# Designing a minibinder for a YkgJ family cysteine cluster protein

How does a small protein hold on to a surface crowded with long, flexible, positively charged side chains? That is the problem posed by this target, a YkgJ family cysteine cluster protein (possibly just one domain of it) from a marine sediment metagenome. The site combines an arginine-rich helix with a short strand and nearby loops.

Target sequence: MASATEMISSSEMHHRQGERAMPKNSTTDTGKRDICRKVCKARCCRYVTVQIKAPKMKADFDELSWFLGHENISVYFEGRRWHVELRTRCKHLNRGNLCSIYETRPLVCRSYDVEECEYPARPKHDLQFDTQEKFDRWWNGKRERERRRRRRRARAARSG

Starting binder, 64 residues: DEERERFIEMAREGLRYIRENADDYEVDEGSELRPYLDERDEVRIAVILPDGTIMRHRVKELMQ

Modelled complex:
């Protein structure tokens, strides 16, 4: 059975960096620096996300519940993929809420600046759990709903 | 008002698709379906489960 570490390290691992809210440091983007510094406070530099293998077995869901028993952990589903979010500060985020290595920042940070920024708001994910209690409630309900669907299909097959 | 009409048409199509495929989208007795525009002006359908969980689908992705 795969552990949580093996699920995180799979070949499908996708790293979402926290640089999305940071504007490029250019001579024409002074207003964006102010937004990052004062308004969003470098939101994208305060978490990372890891794509994980989709949970399928009861043990997989139990492991996600165990993750959610820890601080600064969220679990979400987006783009047909499951992710774990770890809220942790980037080491290069300075006290002014700007990147101290902006000109040499990693590729993931650079590509995010070109494509999209999370200002004014990070879009809501397809399905998100910030607490163990909400995840467990959902998971228990999912099993009950699956049992009901199986019974309905069995009934329809006998009538058909 | 073209934007409003586009929203209504896409929402109608999304609702129909999800209802026709209810088992695949975990729509069950007591679920509520609500179309809306998200933060990027994309049309989405929220499936609100009886336990309060919200599952959100992009209408554009439903048609793929």

All structures and outcomes here are computed, not measured, so any effect on binding could be mistaken. Each variant is compared with the parent, the best design up to that point.

## Facing the arginine-rich helix

Problem: What would you expect L to Y at position 49 to do to binding?

Solution: Probably strengthen it. On the binder's second strand, L49 only grazes target W138 and R145, whereas Y49 rests against R145. A flat aromatic ring is plausibly a better partner for arginine. Binder D51 also gains a salt bridge to R145, and binder M55 meets target F77. This variant becomes the parent.

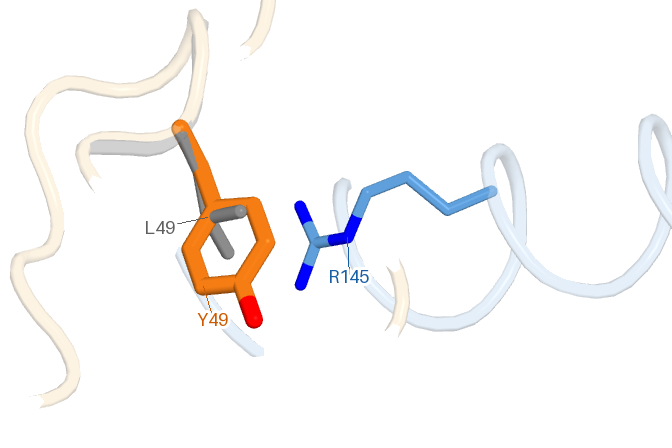
L to Y at position 49 beside target R145, with the old binder laid onto the new pose; close-ups show the old side chain gray, the new one orange and target residues blue. Throughout, dashed lines are the polar contacts of just the one model drawn; the text goes by what most predictions agree on, which may be fewer bonds.

Problem: Does E to G at position 26 hurt predicted binding?

Solution: Yes, severely. From a binder loop, E26 forms salt bridges with target K142, R145 and R149. G26 has no side chain to offer and scarcely reaches R145. The pose shifts, and binder D51 loses its bridge too.

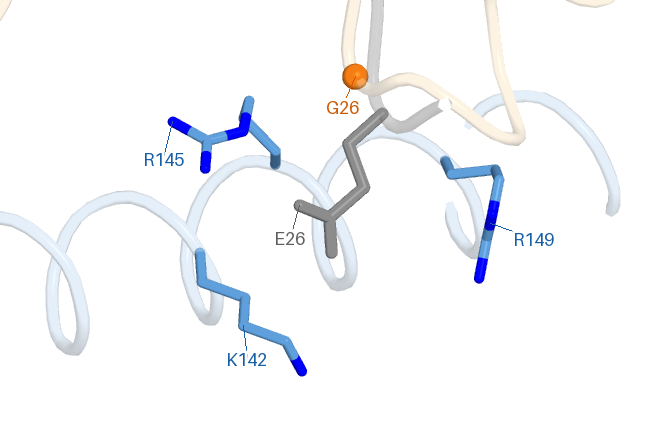
E to G at position 26, with target K142, R145 and R149.

Problem: Is the interaction likely to be reinforced by E to S at position 26?

Solution: No, it is likely to be greatly undermined. S26 only brushes target R145 and R149, with no salt bridges. Serine is less flexible than glycine yet also fares badly, which points to the missing charge.

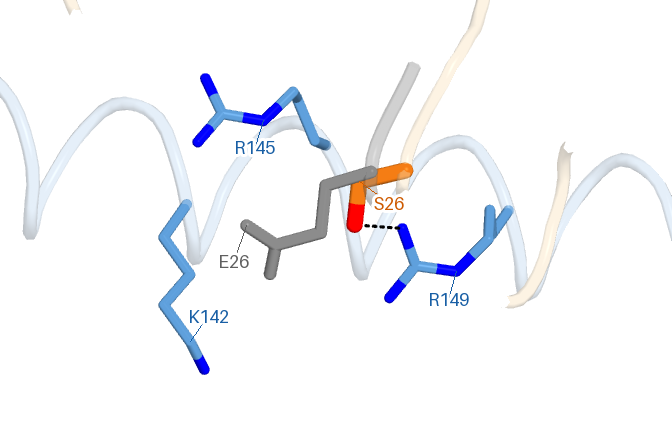
E to S at position 26, with target K142, R145 and R149.

Problem: What would you expect from F to M at position 7, R to A at position 19 and Y to K at position 49 together?

Solution: Probably much weaker binding. The variant has no reliable pose. In the parent, F7 and R19 of the first helix make no lasting target contact, while Y49 lies against target R145. Lysine there could be repelled, but the three changes cannot be separated.

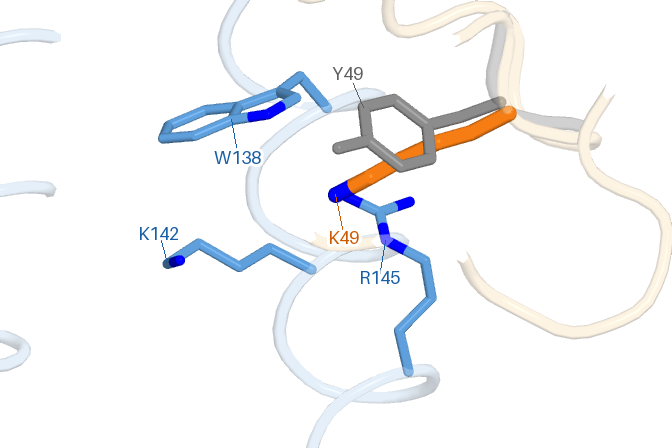
Y to K at position 49, laid onto the parent's pose, with target W138, K142 and R145.

## Strands and loops across the binding face

Problem: Does Y to K at position 36 hurt predicted binding?

Solution: Yes, severely, and no dependable pose emerges. Y36, on the binder's first strand, has no consistent target contact in the parent, so contacts do not explain this. The ring may support the binder's own fold.

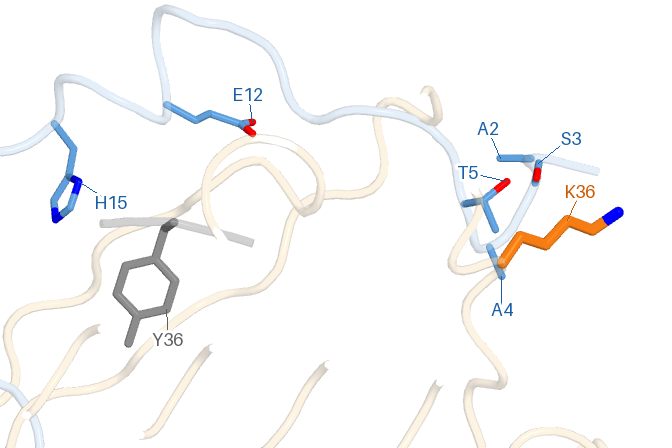
Y to K at position 36, laid onto the parent's pose, with target residues including A2, S3, A4 and T5.

Problem: Is the interaction likely to be reinforced by D to Y at position 28?

Solution: No, likely undermined. The binder's loop residue D28 leans on target R145 and pairs with R148. Y28 keeps the R145 contact but cannot form the salt bridge. The pose shifts, and binder E26 and D51 lose their bridges to R145.

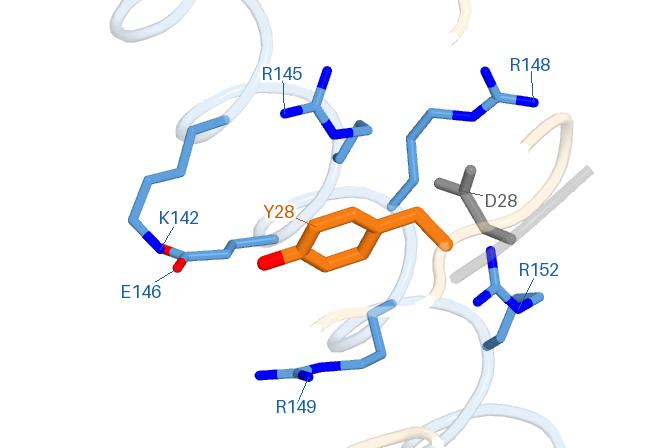
D to Y at position 28, with target residues including R145 and R148.

Problem: What would you expect E to H at position 26 to do to binding?

Solution: Probably weaken it. The salt bridges of E26 give way to packing against target F77, W82 and W138, with hydrogen bonds to W82 and, through the backbone, to K142. In the shifted pose, binder D23 loses hold of target R149 and R153. The new contacts apparently fall short of replacing the charge pairs.

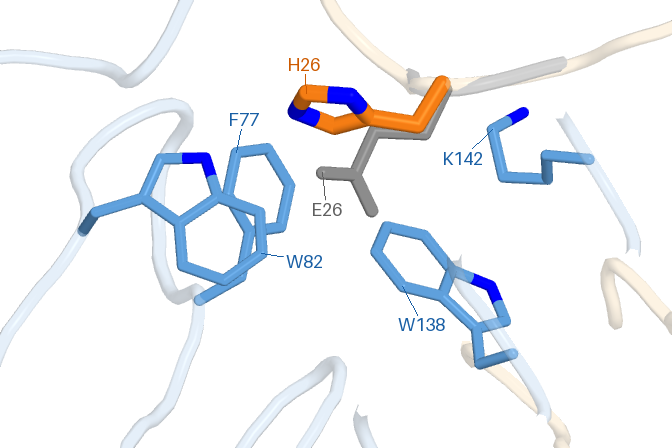
E to H at position 26, the old binder laid onto the new pose, with target F77, W82, W138 and K142.

Problem: Do R to W at position 4, E to D at position 29 and R to Q at position 34 together hurt predicted binding?

Solution: Yes, they do. Positions 4 (first helix) and 34 (first strand) have no persistent target contact before or after, and the loop residue D29 gains only a faint touch on target R148. The contacts reveal neither a cause nor a culprit.

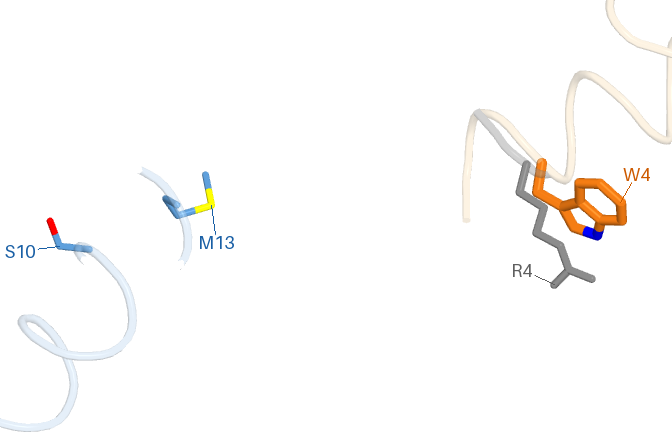
R to W at position 4, with target S10 and M13.

Problem: Is the interaction likely to be reinforced by R to W at position 44?

Solution: No, it is likely to be greatly undermined. From the binder's second strand, R44 hydrogen-bonds to the backbone of target K124 and pairs with D126. W44 holds no stable contact, and the binder adopts a different pose. This acidic spot seems to call for a positive partner.

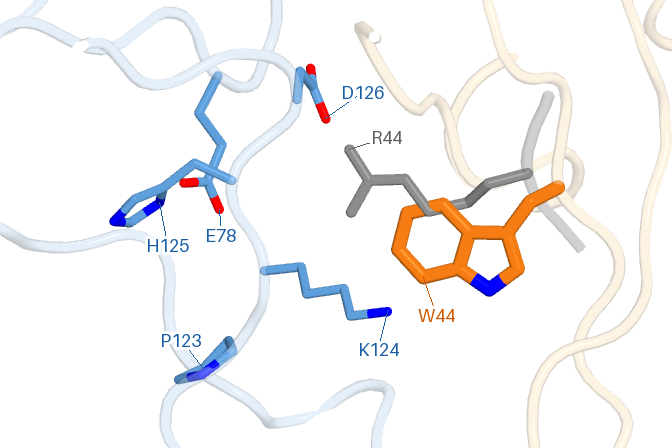
R to W at position 44, with target residues including K124 and D126.

Problem: What would you expect from R to L at position 19, D to E at position 23 and E to W at position 39 together?

Solution: Probably much weaker binding. Binder L19 gains packing on target M1 and A4, and E23 keeps the contacts of D23 with target R149 and R153. In a binder loop, W39 lies against target E19 and P123, where E39 only skimmed R122 to K124. However, the pose shifts and binder R44 loses its hydrogen bond to K124. Added packing may not repay that disruption, though no single change can be blamed.

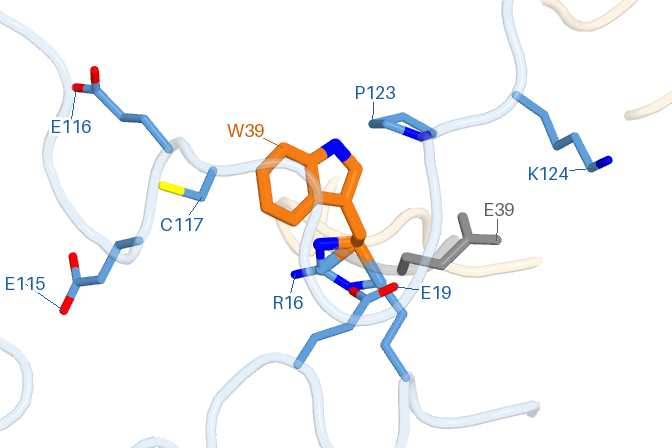
E to W at position 39, with target residues including E19, P123 and K124.

Problem: Does D to E at position 38 hurt predicted binding?

Solution: Yes, severely, leaving no trustworthy pose. D38, on the binder's first strand, only grazes target P123, so contacts offer little explanation. The short aspartate may help shape the adjoining loop.

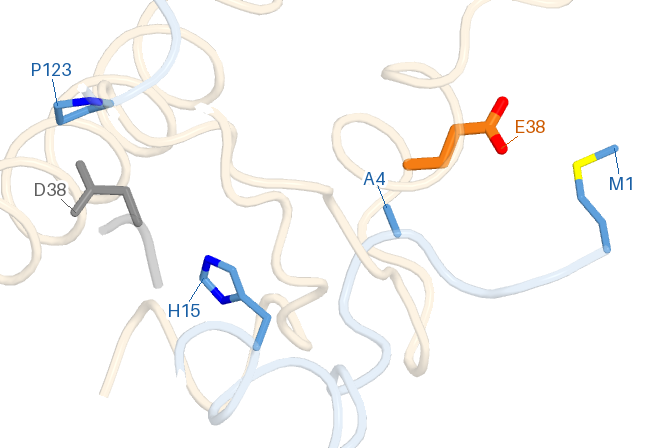
D to E at position 38, laid onto the parent's pose, with target M1, A4, H15 and P123.

## The acidic loop and the third strand

Problem: Is the interaction likely to be reinforced by D to Q at position 23?

Solution: No, likely undermined. The binder's loop residue D23 rests on target R149 and forms a salt bridge with R153. Neutral Q23 keeps only the packing, and the pose shifts, suggesting that the charge helps position this loop.

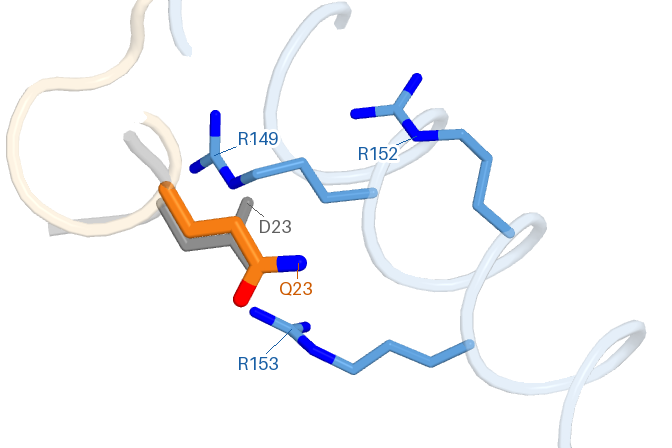
D to Q at position 23, with target R149, R152 and R153.

Problem: What would you expect R to F at position 56 to do to binding?

Solution: Probably weaken it. On the binder's third strand, R56 lies against target K124 and D126, hydrogen-bonds to the backbone of H125, and pairs backbone to backbone with D126. F56 preserves the packing and pairing, but its ring cannot supply the bond to H125, a plausible cause. Binder T53 also loses contact with target F129.

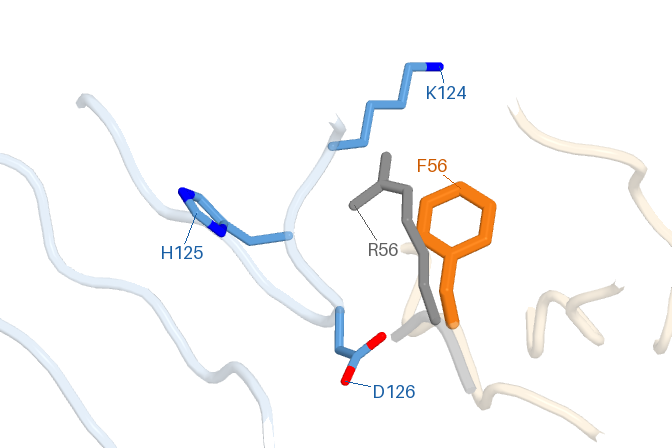
R to F at position 56, with target K124, H125 and D126.

Problem: Does D to E at position 28 hurt predicted binding?

Solution: Yes, it does. Like D28, E28 leans on target R145 and pairs with R148. But the pose shifts, and packing is lost between binder E26 and target R149, and between binder T53 and target F129. Together with the tyrosine result, this suggests that a longer side chain displaces the binder.

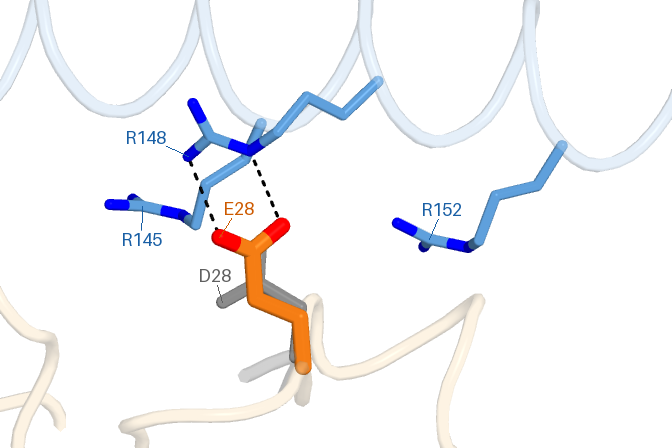
D to E at position 28, with target R145, R148 and R152.

Problem: Is the interaction likely to be reinforced by E to D at position 26?

Solution: Yes, likely reinforced. D26 gives up target K142 but keeps salt bridges to R145 and R149, and now nestles against R145. As the pose shifts, binder D51 trades its R145 bridge for a hydrogen bond to the backbone of target W138. Unlike G, S and H, aspartate retains the charge, and its shorter reach may seat the loop better. This variant becomes the parent.

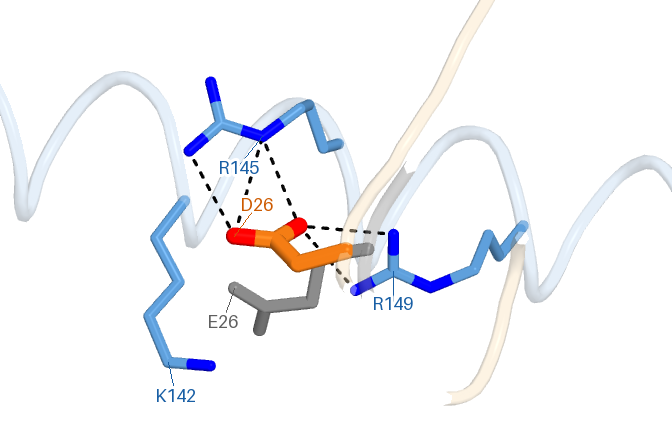
E to D at position 26, with target K142, R145 and R149.

Problem: What would you expect R to M at position 56 to do to binding?

Solution: Probably weaken it. M56 keeps the packing and backbone pairing with target D126, but loses the K124 contact and the hydrogen bond to H125. Both methionine and phenylalanine forfeit that bond, so arginine's polar tip appears to matter.

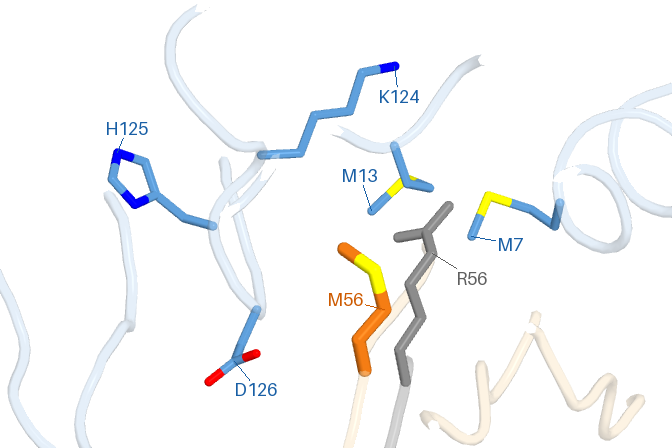
R to M at position 56, with target residues including K124, H125 and D126.

## The first helix and other parts of the face

Problem: Do F to K at position 7, R to E at position 19 and R to H at position 58 together hurt predicted binding?

Solution: No, they help. Binder K7 and E19 lightly touch target M7 and M1, respectively, where the old residues had no lasting contact. On the third strand, H58 gives up the salt bridges of R58 to target E78 and D126. The pose shifts, bringing binder I8, A11 and R12 against target A4. That packing may outweigh the lost bridges, but the credit belongs to the set. This variant becomes the parent.

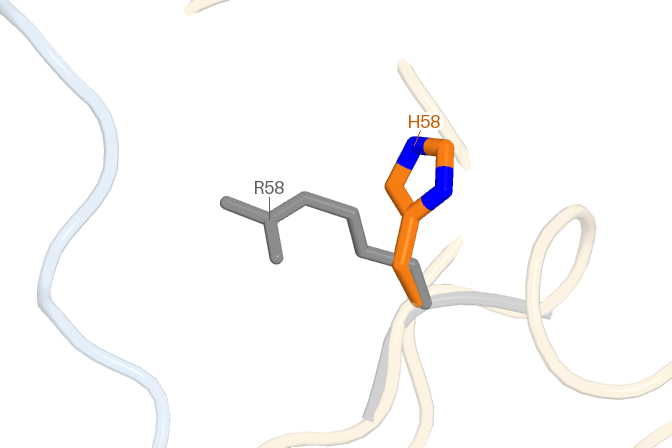
R to H at position 58, the old binder laid onto the new pose, with no target residue close enough to draw.

Problem: Is the interaction likely to be reinforced by R to A at position 12, D to E at position 23 and Y to K at position 49 together?

Solution: No, it is likely to be greatly undermined, and no reliable pose is found. In the parent, R12 rests on target A4, D23 pairs with target R152 and R153, and Y49 lies against target R145. Any of these could be disturbed. E23 and K49 each appear in an earlier poor variant, but neither is tested alone.

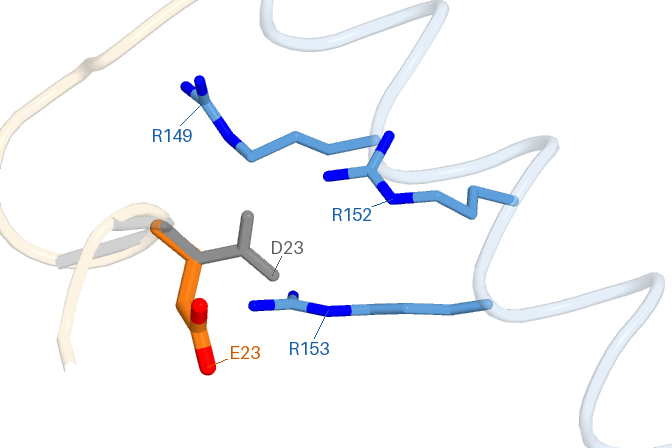
D to E at position 23, laid onto the parent's pose, with target R149, R152 and R153.

## What this target wants from a binder

The best design carries Y49, D26, K7, E19 and H58. It is predicted to bind far better than the starting binder, with a confidently modelled interface.

Final binder: DEERERKIEMAREGLRYIEENADDYDVDEGSELRPYLDERDEVRIAVIYPDGTIMRHHVKELMQ

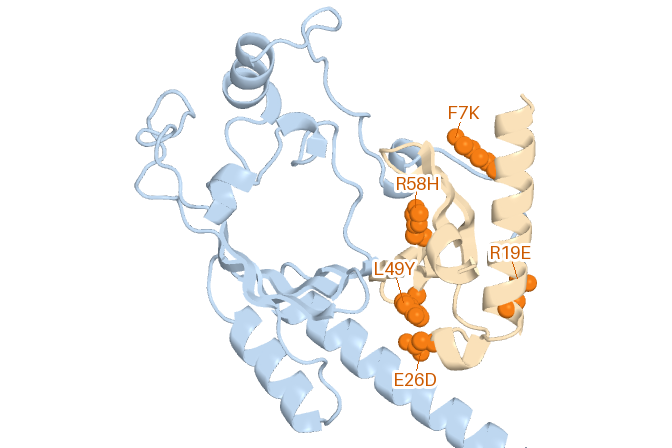
The final complex, with the target pale blue, the binder pale orange and side chains that differ from the start as orange spheres.

Along the target's arginine-rich helix, the predictions favor short acidic side chains: binder D23 facing R152 and R153, D26 facing R145 and R149, and D28 facing R148. They also prefer tyrosine to leucine at binder position 49, against R145.

Around target K124 to D126, they favor arginine at binder positions 44 and 56, for a salt bridge and for hydrogen bonds to the target backbone. Nearby, binder T53 and M55 provide packing, against target F129 and W138 and against F77 and L127, respectively.

In the final model, the binder's first helix covers target A4, L37 pairs backbone to backbone with target I8 and S10, and Y36, A46, I48 and I54 gather around target M13. Most of these positions are untested, although the predictions favor keeping Y36 and the neighboring D38.

The changes to avoid, on these predictions, are removing charge from the acidic loop, replacing R44 or R56 with hydrophobic residues, and assuming that D and E are interchangeable: the shorter one is preferred at positions 26, 28 and 38.